The target is the organic hydroperoxide resistance protein from Brachybacterium.

Target sequence: MTSADPSSPSDPESRPRPLYTARVDNSRGTSGQVRAHEGPASLDVGQRRDGAAAEPEVVLPTGSPSSPAQGFNPEQFLAMAWSTCLGETLRVVLSERGLAHESRVSVEVEMHRDPVGGFRFTPRAVVSVEEMAPEEVRELAEAAHARCPVSKILTGQGASDVELVVAPRG

Starting minibinder: DPDFEESQRFLVPIILLIMAIFALNMRRGNKEGARRALRQIKREIEQMEDPEQKRVMLAIYDQLKKQVQ

Predicted starting complex, target first:
């Protein structure tokens, strides 16, 4: 009699569904903007590029992940912090190499129930650089990740589900 | 001073990370922890030399402060 186990708790492809996913895009590092993909959360962190508004865009009530339309939550702030830090570090890396390509960092932070109790965040970053092959972007992204202060915090002392992903060309 | 310039470059990400701590304390109902995070946020903002960026970060701080009252 053969025993089949069609589902395994450790199967990466059957990871538990998160309770919430915050997703945030940073452009132009600390000189640019951070925008949440869903919900009202939006933040200028630097001067607006278009010069249109006299006042920076700031929409910041704290909210819960189950009510993302109510504003920022800790998942979004973590995503904003990492996307902005990694984005600015990547701009520094590009500049040091004489490259002027536009870059973008998107961060997702998932919230999961933790088997040992409470909740757990799993952050994931996606890096893209315009007009550059993924292999080259990976090298630059890894250099930025190694130098980014937030990356050092996230990867310091423990196992982590942190993932650095290079977006496809373009 | 290149080291000084680089530290100013990353104050915003650090402040945003402390804001995550603020939001976590608010979610847990720990208002005293949230107030401690706010004091640290304000202290970091005061270190900023770029007046435009400082104004943006102060606007954020003011919104968070209202939530803990």
């Amino acid at each position: 009699m053969t025993s089949a186990d069609p589902s395994s708790p450790s199967d990466p492809e059957s990871r538990p569904r998160p309770l919430y996913t915050a997703r945030v895009d940073n452009s132009r590092g600390t000189s640019g903007q951070v925008r949440a993909h869903e919900g009202p959360a939006s933040l200028d962190v630097g001067q607006r590029r278009d010069g249109a508004a006299a006042e920076p865009e700031v929409v910041l009530p704290t909210g819960s992940p189950s009510s993302p339309a109510q504003g920022f939550n800790p998942e979004q702030f973590l995503a904003m912090a990492w996307s902005t830090c990694l984005g600015e570090t990547l701009r520094v890396v590009l500049s040091e190499r004489g490259l002027a390509h536009e870059s973008r960092v998107s961060v997702e932070v998932e919230m999961h129930r933790d088997p040992v109790g409470g909740f757990r965040f799993t952050p994931r970053a996606v890096v893209s650089v315009e007009e550059m092959a993924p292999e080259e972007v990976r090298e630059l992204a890894e250099a930025a990740h190694a130098r980014c202060p937030v990356s050092k915090i996230l990867t310091g002392q423990g196992a982590s589900d942190v993932e650095l992903v290079v977006a496809p060309r373009g | 001073d290149p080291d000084f310039e680089e530290s100013q470059r990353f104050l915003v990400p650090i402040i945003l990370l402390i804001m995550a701590i603020f939001a976590l304390n608010m979610r847990r109902g720990n208002k005293e922890g949230a107030r401690r995070a706010l004091r640290q946020i304000k202290r970091e903002i005061e270190q900023m030399e770029d007046p435009e960026q400082k104004r943006v970060m102060l606007a954020i701080y003011d919104q968070l402060k209202k939530q803990v009252q």

Every gain, loss or lack of change below, like every structure, is a computed estimate rather than a measurement.

## Mutant 1: I60K

The binder's I60, on helix 3, rests against the target's L43 and V58. With lysine there, the design ranks far worse than its parent, the starting sequence. The mutant cannot be placed reliably on the target, but the likely problem is the cost of burying a charge between two aliphatic side chains.

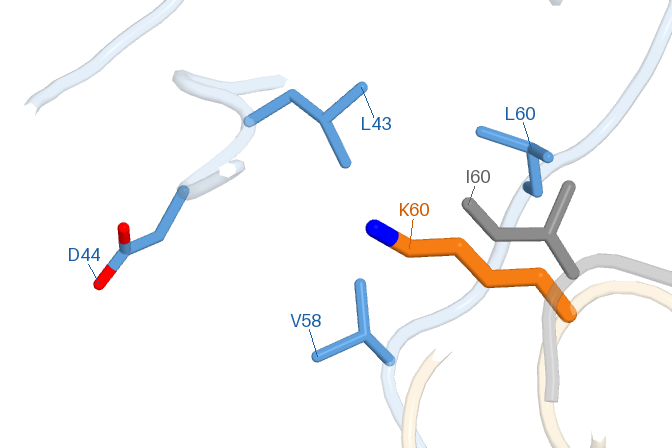
I60K, with the old side chain in gray, the new one in orange, and target residues L43, D44, V58 and L60 in blue. These views use one predicted model apiece and draw its polar contacts as dashes; a bond that most other predictions lack is treated as absent in the text.

## Mutant 2: V56Y/I60H/Q63V

In the parent, these helix 3 residues meet a stretch of the target: V56 touches P56, I60 touches L43 and V58, and Q63 touches L60. Together the mutations are expected to reduce affinity. The binding geometry becomes uncertain. A more polar residue at 60 or a bulkier one at 56 could be responsible, though none of the three changes is isolated.

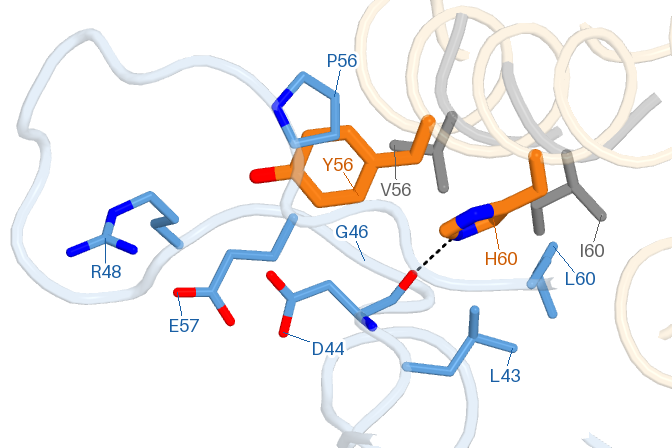
V56Y and I60H near target residues L43, D44, P56 and L60.

## Mutant 3: A59W

A59, also on helix 3, only grazes the target's V58. Predicted binding is weaker with tryptophan. There is no dependable model of the new contacts, so it is only a guess that the indole needs more room than this spot offers.

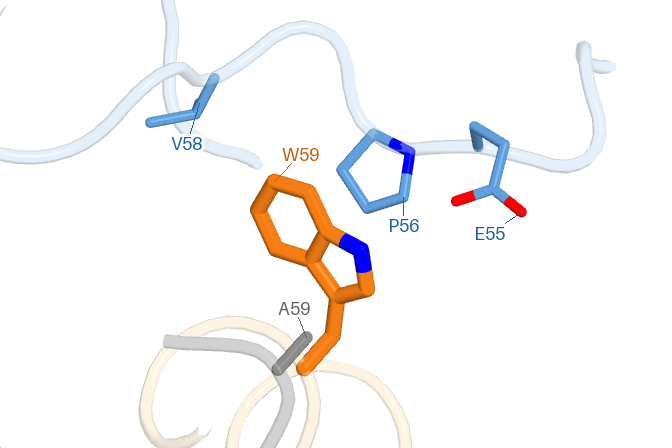
A59W beside target residues E55, P56 and V58.

## Mutant 4: L16W

On helix 1, L16 lies against M80 and A81 in a target helix. Tryptophan here is expected to enhance affinity, and this mutant becomes the parent.

W16 keeps both partners, reaches the target's V45 and F77, and forms a hydrogen bond to its T84. The indole probably fills a broad hydrophobic site that leucine only partly covers. The binder also shifts: A59 meets the target's P56, I60 leaves target L43 and gains V45 and P56, and Q63 leaves target L60.

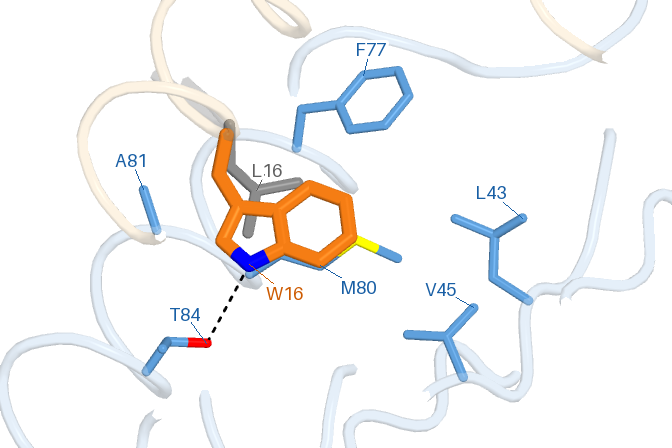
L16W among target residues L43, V45, F77, M80, A81 and T84.

## Mutant 5: F4A/I60R

F4, on helix 1, has no lasting contact with the target, while I60 now touches the target's V45 and P56. This pair ranks far worse than the parent and yields no trustworthy complex. I60R is the likelier cause, since it echoes I60K by putting a positive charge on a nonpolar surface.

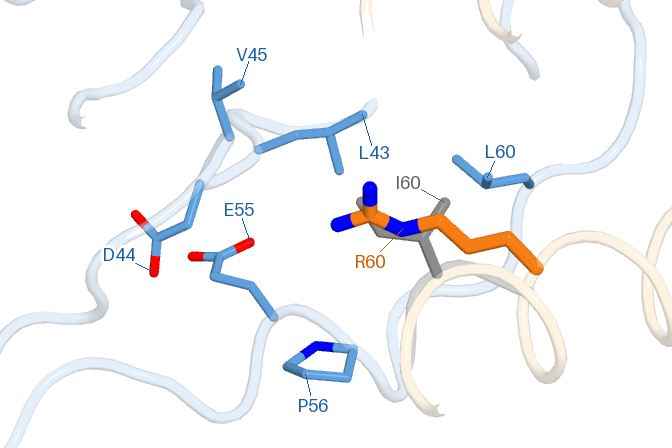
I60R with target residues L43, V45, P56 and L60.

## Mutant 6: R27E

Toward the end of helix 1, R27 leans on the target's P74 and forms a salt bridge with its E75. Reversing the charge is expected to hurt badly. Where the mutant would sit is unclear, but glutamate presumably turns an attraction to E75 into a repulsion.

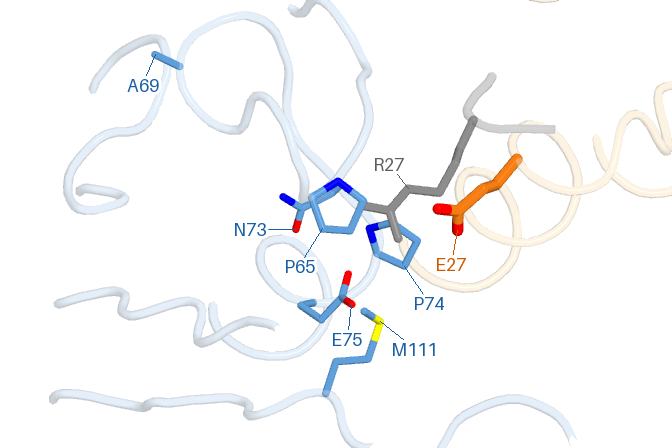
R27E near target residues P65, N73, P74 and E75.

## Mutant 7: R27P

The same arginine, with its contacts to target P74 and E75, changes to proline. Predicted binding is much weaker, and no well-defined arrangement emerges. Proline cannot make the salt bridge and, lacking a backbone NH, may also distort the helix. Both substitutions at 27 remove the positive charge, which suggests that the pairing with E75 matters.

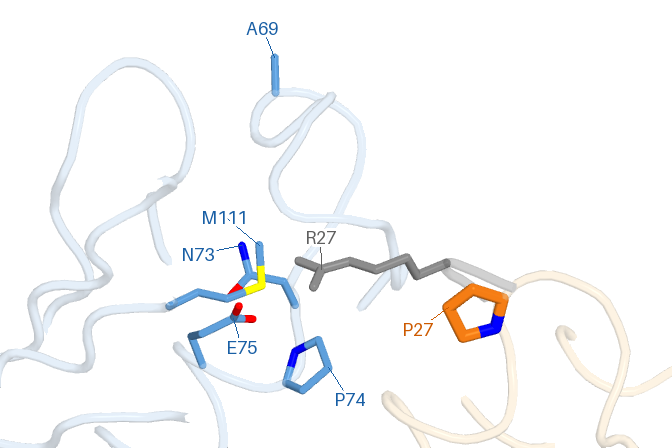
R27P near target residues N73, P74, E75 and M111.

## Mutant 8: F4E/F10Y

F4 makes no consistent contact, whereas F10, further along helix 1, sits against the target's C85 and P149. The double mutant ranks better, and both mutations carry forward.

Y10 retains those ring contacts and adds a hydrogen bond to target T89, while the binder's A59 loses touch with target P56. E4 has no steady partner either. The tyrosine hydroxyl is therefore the more plausible source of the gain, though it is not tested alone.

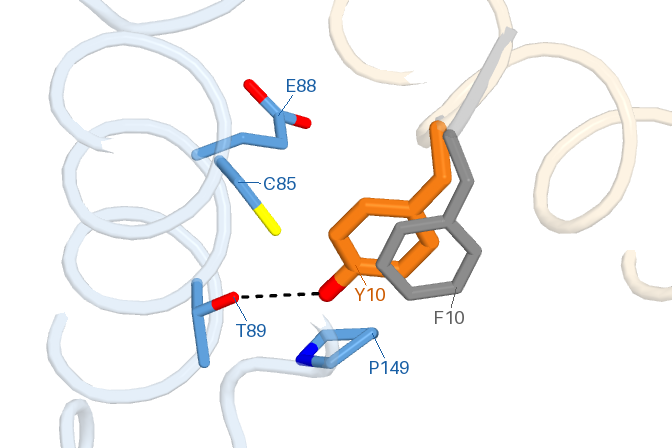
F10Y with target residues C85, E88, T89 and P149.

## Mutant 9: A20E/L64R

A20 on helix 1 and L64 on helix 3 both touch the target's F77. Making them charged is expected to reduce affinity sharply. The model offers no reliable contacts to inspect. The two helices seem to share the job of covering F77, and either charge could be costly to strip of water beside that ring.

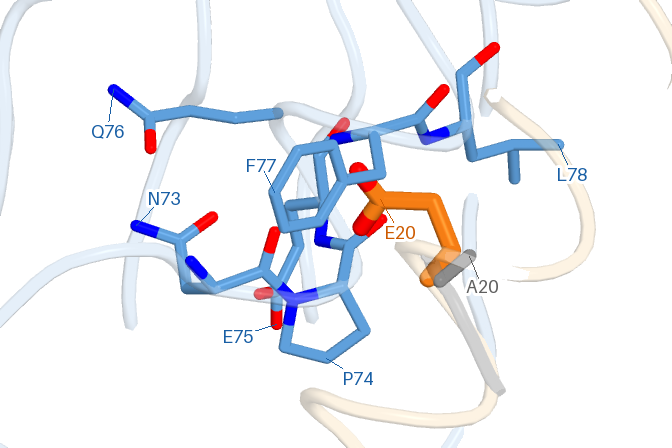
A20E, overlaid on the parent's pose, with target residues P74, E75, F77 and L78.

## Mutant 10: D3E/L64F

D3, near the binder's N-terminus, has no regular partner, and L64 contacts target F77. The mutant ranks worse. E3 stays out of the interface, while F64 touches the target's F72 as well as F77. These contacts do not explain the decline, and they show that an added aromatic contact need not improve a design.

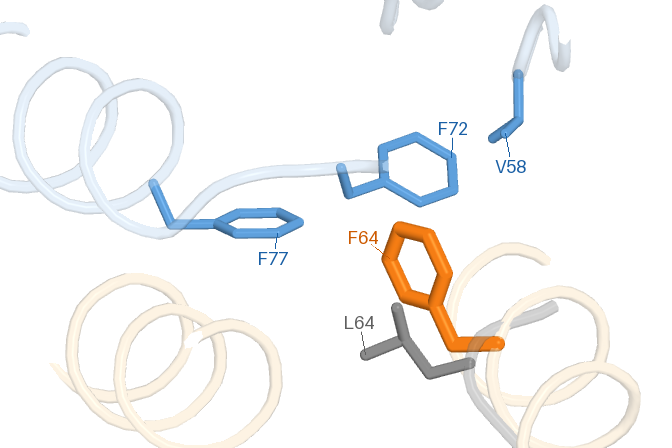
L64F beside target residues V58, F72 and F77.

## Mutant 11: R9H

R9, on helix 1, lies along the target's E88 and V92 and forms a salt bridge with E88. Histidine is expected to hurt.

H9 only brushes target T30 and E88, probably because it is too short and too rarely charged to replace arginine. The binder's Y10 also loses its hydrogen bond to T89, and its P13 loses contact with T84. New interactions, from W16 to target T84 and from R55 to the backbone of target A54, apparently do not compensate.

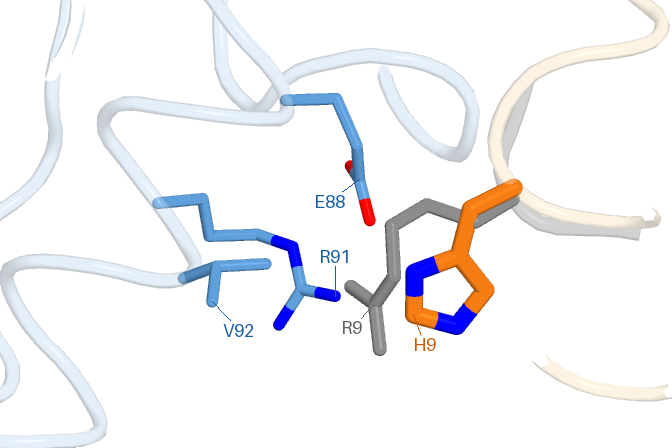
R9H with target residues E88, R91 and V92.

## Mutant 12: L17R/E52I

L17 on helix 1 touches the target's A81, and E52 on helix 3 has no persistent contact. With both replaced, predicted binding is far weaker and the binder's placement is unresolved. Suspicion falls mainly on L17R, which would bring a long, charged side chain into nonpolar surroundings.

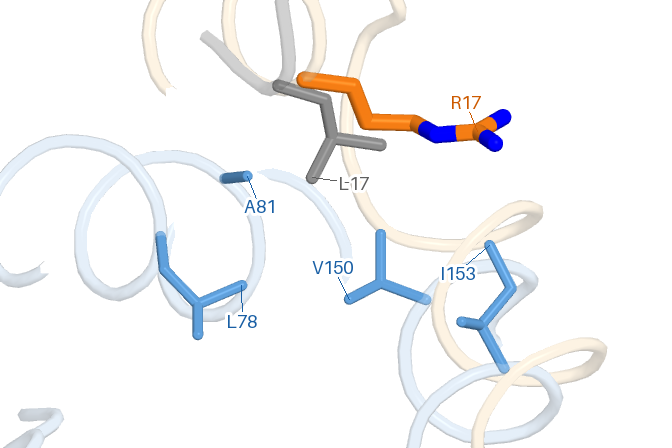
L17R, overlaid on the parent's pose, with target residues L78, A81, V150 and I153.

## Mutant 13: E52H

Here E52, which has no steady partner on the target, changes alone. Histidine is expected to help, making this the new parent.

H52 settles against the target's P56, and over on helix 1, L24 gains a contact with target F121. An imidazole ring against proline is a reasonable way to extend the interface. Removing a negative charge near the target's acidic D44 and E55 may also contribute.

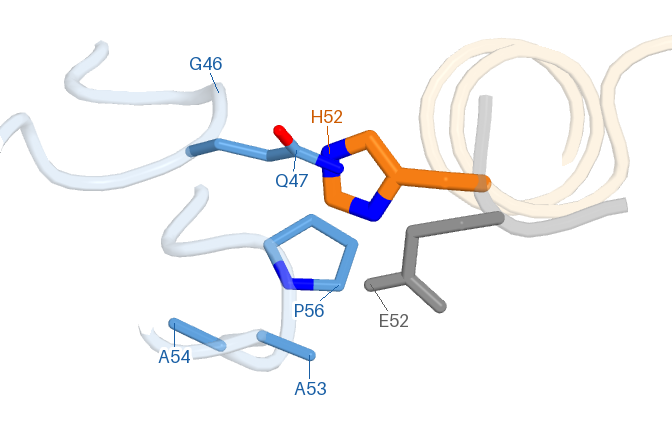
E52H near target residues G46, Q47, A54 and P56.

## Mutant 14: W16I/L17K

In this parent, W16 contacts the target's L43, F77, M80 and A81, and L17 shares A81. The mutant ranks far worse, with no credible bound geometry. Either mutation could account for that: isoleucine gives up the reach of the indole, and lysine again places a charge at 17.

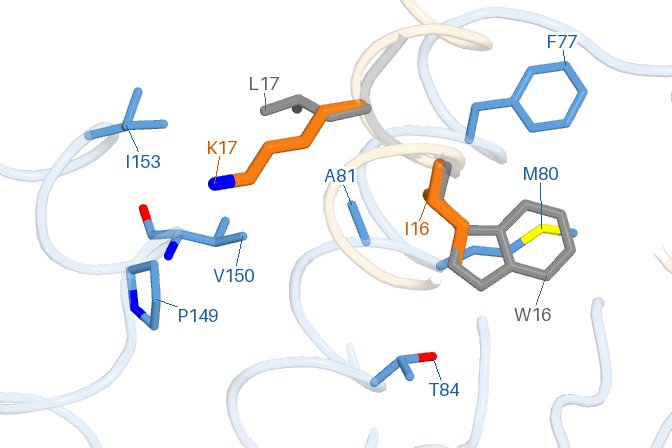
W16I/L17K, overlaid on the parent's pose, with target residues F77, M80, A81, T84, V150 and I153.

## Mutant 15: V56L/I60F/L64F

Along helix 3, V56 touches the target's V45 and P56, I60 touches its L43 and V58, and L64 touches its F77. The combination is expected to enhance affinity, and all three mutations enter the parent.

F60 nestles among target L43, L60, F72 and F77. F64 stays on F77, and L56 only skims target L43, D44 and V45. Helix 1 adjusts too: V12, P13 and W16 gain the target's V45, A81 and V34 respectively, while P13 loses T30 and A23 loses N73.

F60 looks like the main contributor, since its ring joins a cluster of leucines and phenylalanines, but no mutant isolates it. L64F also appears in mutant 10, which ranks worse, so it may depend on its neighbors or simply be carried along.

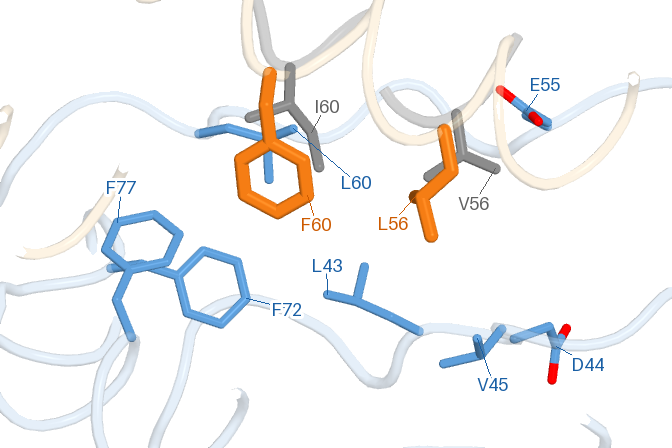
I60F and V56L among target residues L43, D44, V45, L60, F72 and F77.

## Mutant 16: W16Y/F60L

W16 now spans the target's V34, L43, V45, F77, M80, A81 and T84, and F60 covers its L43, L60, F72 and F77. Predicted binding becomes much weaker with the smaller pair.

Y16 keeps only M80, A81 and T84, and the binder's new leucine keeps only L43, so both let go of F77. V12 and P13 lose target V45 and A81, and H52 loses a hydrogen bond to the backbone of target D44. Neither mutation adds a charge, which suggests that this surface needs to be filled as well as matched in polarity.

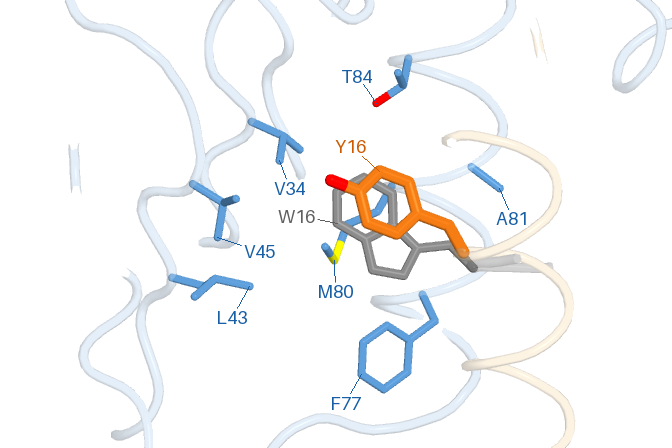
W16Y among target residues V34, L43, V45, F77, M80, A81 and T84.

## Mutant 17: P13R

P13, within helix 1, fits against the target's A81 and C85. Arginine is expected to hurt severely, and the resulting complex is too uncertain to interpret. The binder and target helices probably approach too closely here for a long, charged side chain.

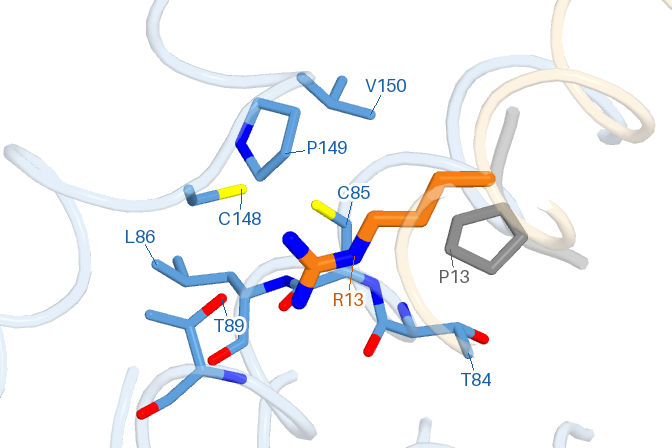
P13R, overlaid on the parent's pose, with target residues T84, C85, T89 and P149.

## Mutant 18: Y10N/Q53Y

Y10 touches the target's C85, E88 and P149 and hydrogen-bonds to its T89. Q53, on helix 3, touches target V45 and hydrogen-bonds to the backbone of target T30. Changing both is expected to reduce affinity greatly.

N10 hardly reaches P149, and Y53 rests on T30 without the hydrogen bond. The binder moves, so that R9 loses target V92, W16 loses V34, V12 trades V45 for T30 and T84, and L56 picks up V45. Losing the ring at 10 along with both hydrogen bonds is a plausible cause, though the two mutations cannot be separated.

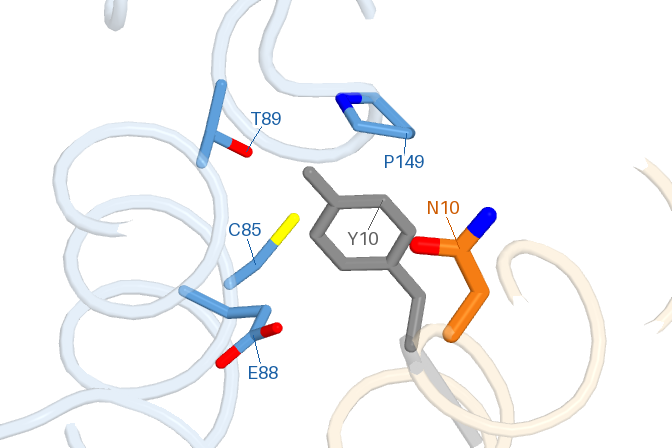
Y10N with target residues C85, E88, T89 and P149.

## Mutant 19: A20L

A20 sits against the target's P74 and F77. With leucine the design ranks about the same, so the parent is kept. L20 retains P74 and touches target L78 in place of F77, which looks like an even exchange. The position appears to tolerate a larger nonpolar residue, so if A20E contributes to the drop in mutant 9, charge is a likelier reason than size.

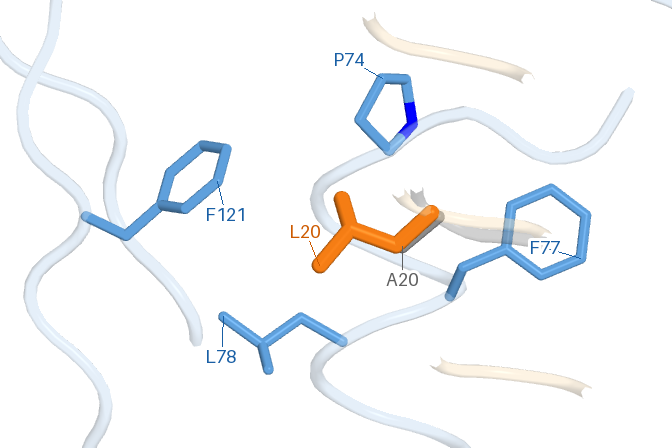
A20L beside target residues P74, F77, L78 and F121.

## The best design

Mutant 15 is the best overall and ranks far better than the starting design. It carries F4E/F10Y/L16W/E52H/V56L/I60F/L64F.

Final sequence: DPDEEESQRYLVPIIWLIMAIFALNMRRGNKEGARRALRQIKREIEQMEDPHQKRLMLAFYDQFKKQVQ

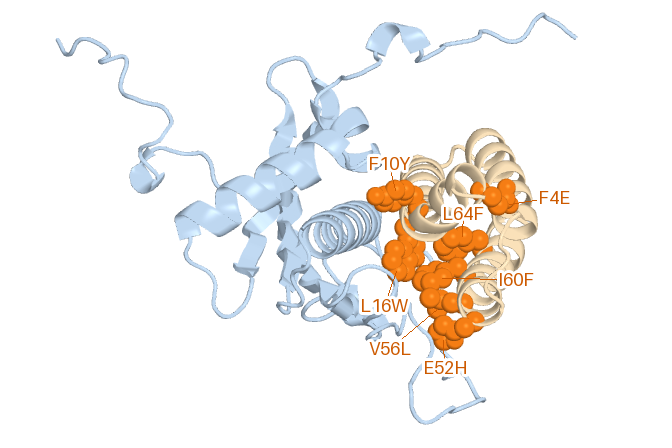
The final complex, with the target in pale blue, the binder in pale orange, and side chains that differ from the start as orange spheres.

## What this target wants

The predictions favor large aromatic side chains over the target's hydrophobic surface around L43, F77 and M80. Tryptophan at binder position 16 has the most direct support, and phenylalanine at 60 is favored in combination with L56 and F64. Around this core, the models prefer compact proline at 13, leucine at 17, and either alanine or leucine at 20.

Polar groups are favored where they have a partner. The binder's R9 and R27 pair with the target's E88 and E75 on either side of the core, and each ranks better than the replacements tried. Tyrosine at 10 supplies a ring for target C85 and P149 and a hydroxyl for T89. In the final model, H52 hydrogen-bonds to the target backbone at D44 and G46, and Q53 does so at T30. The binder's R55 and Q67 also pair with target E55 and T62, although neither is tested by mutation.

The predictions argue against removing either of the arginines at 9 and 27, shrinking the aromatic residues at 10, 16 and 60, or putting tryptophan at 59. Most consistently, they disfavor charge in the nonpolar center: every mutant that introduces one at 13, 17, 20, 60 or 64 ranks far worse, with the single mutations at 13 and 60 giving the clearest evidence.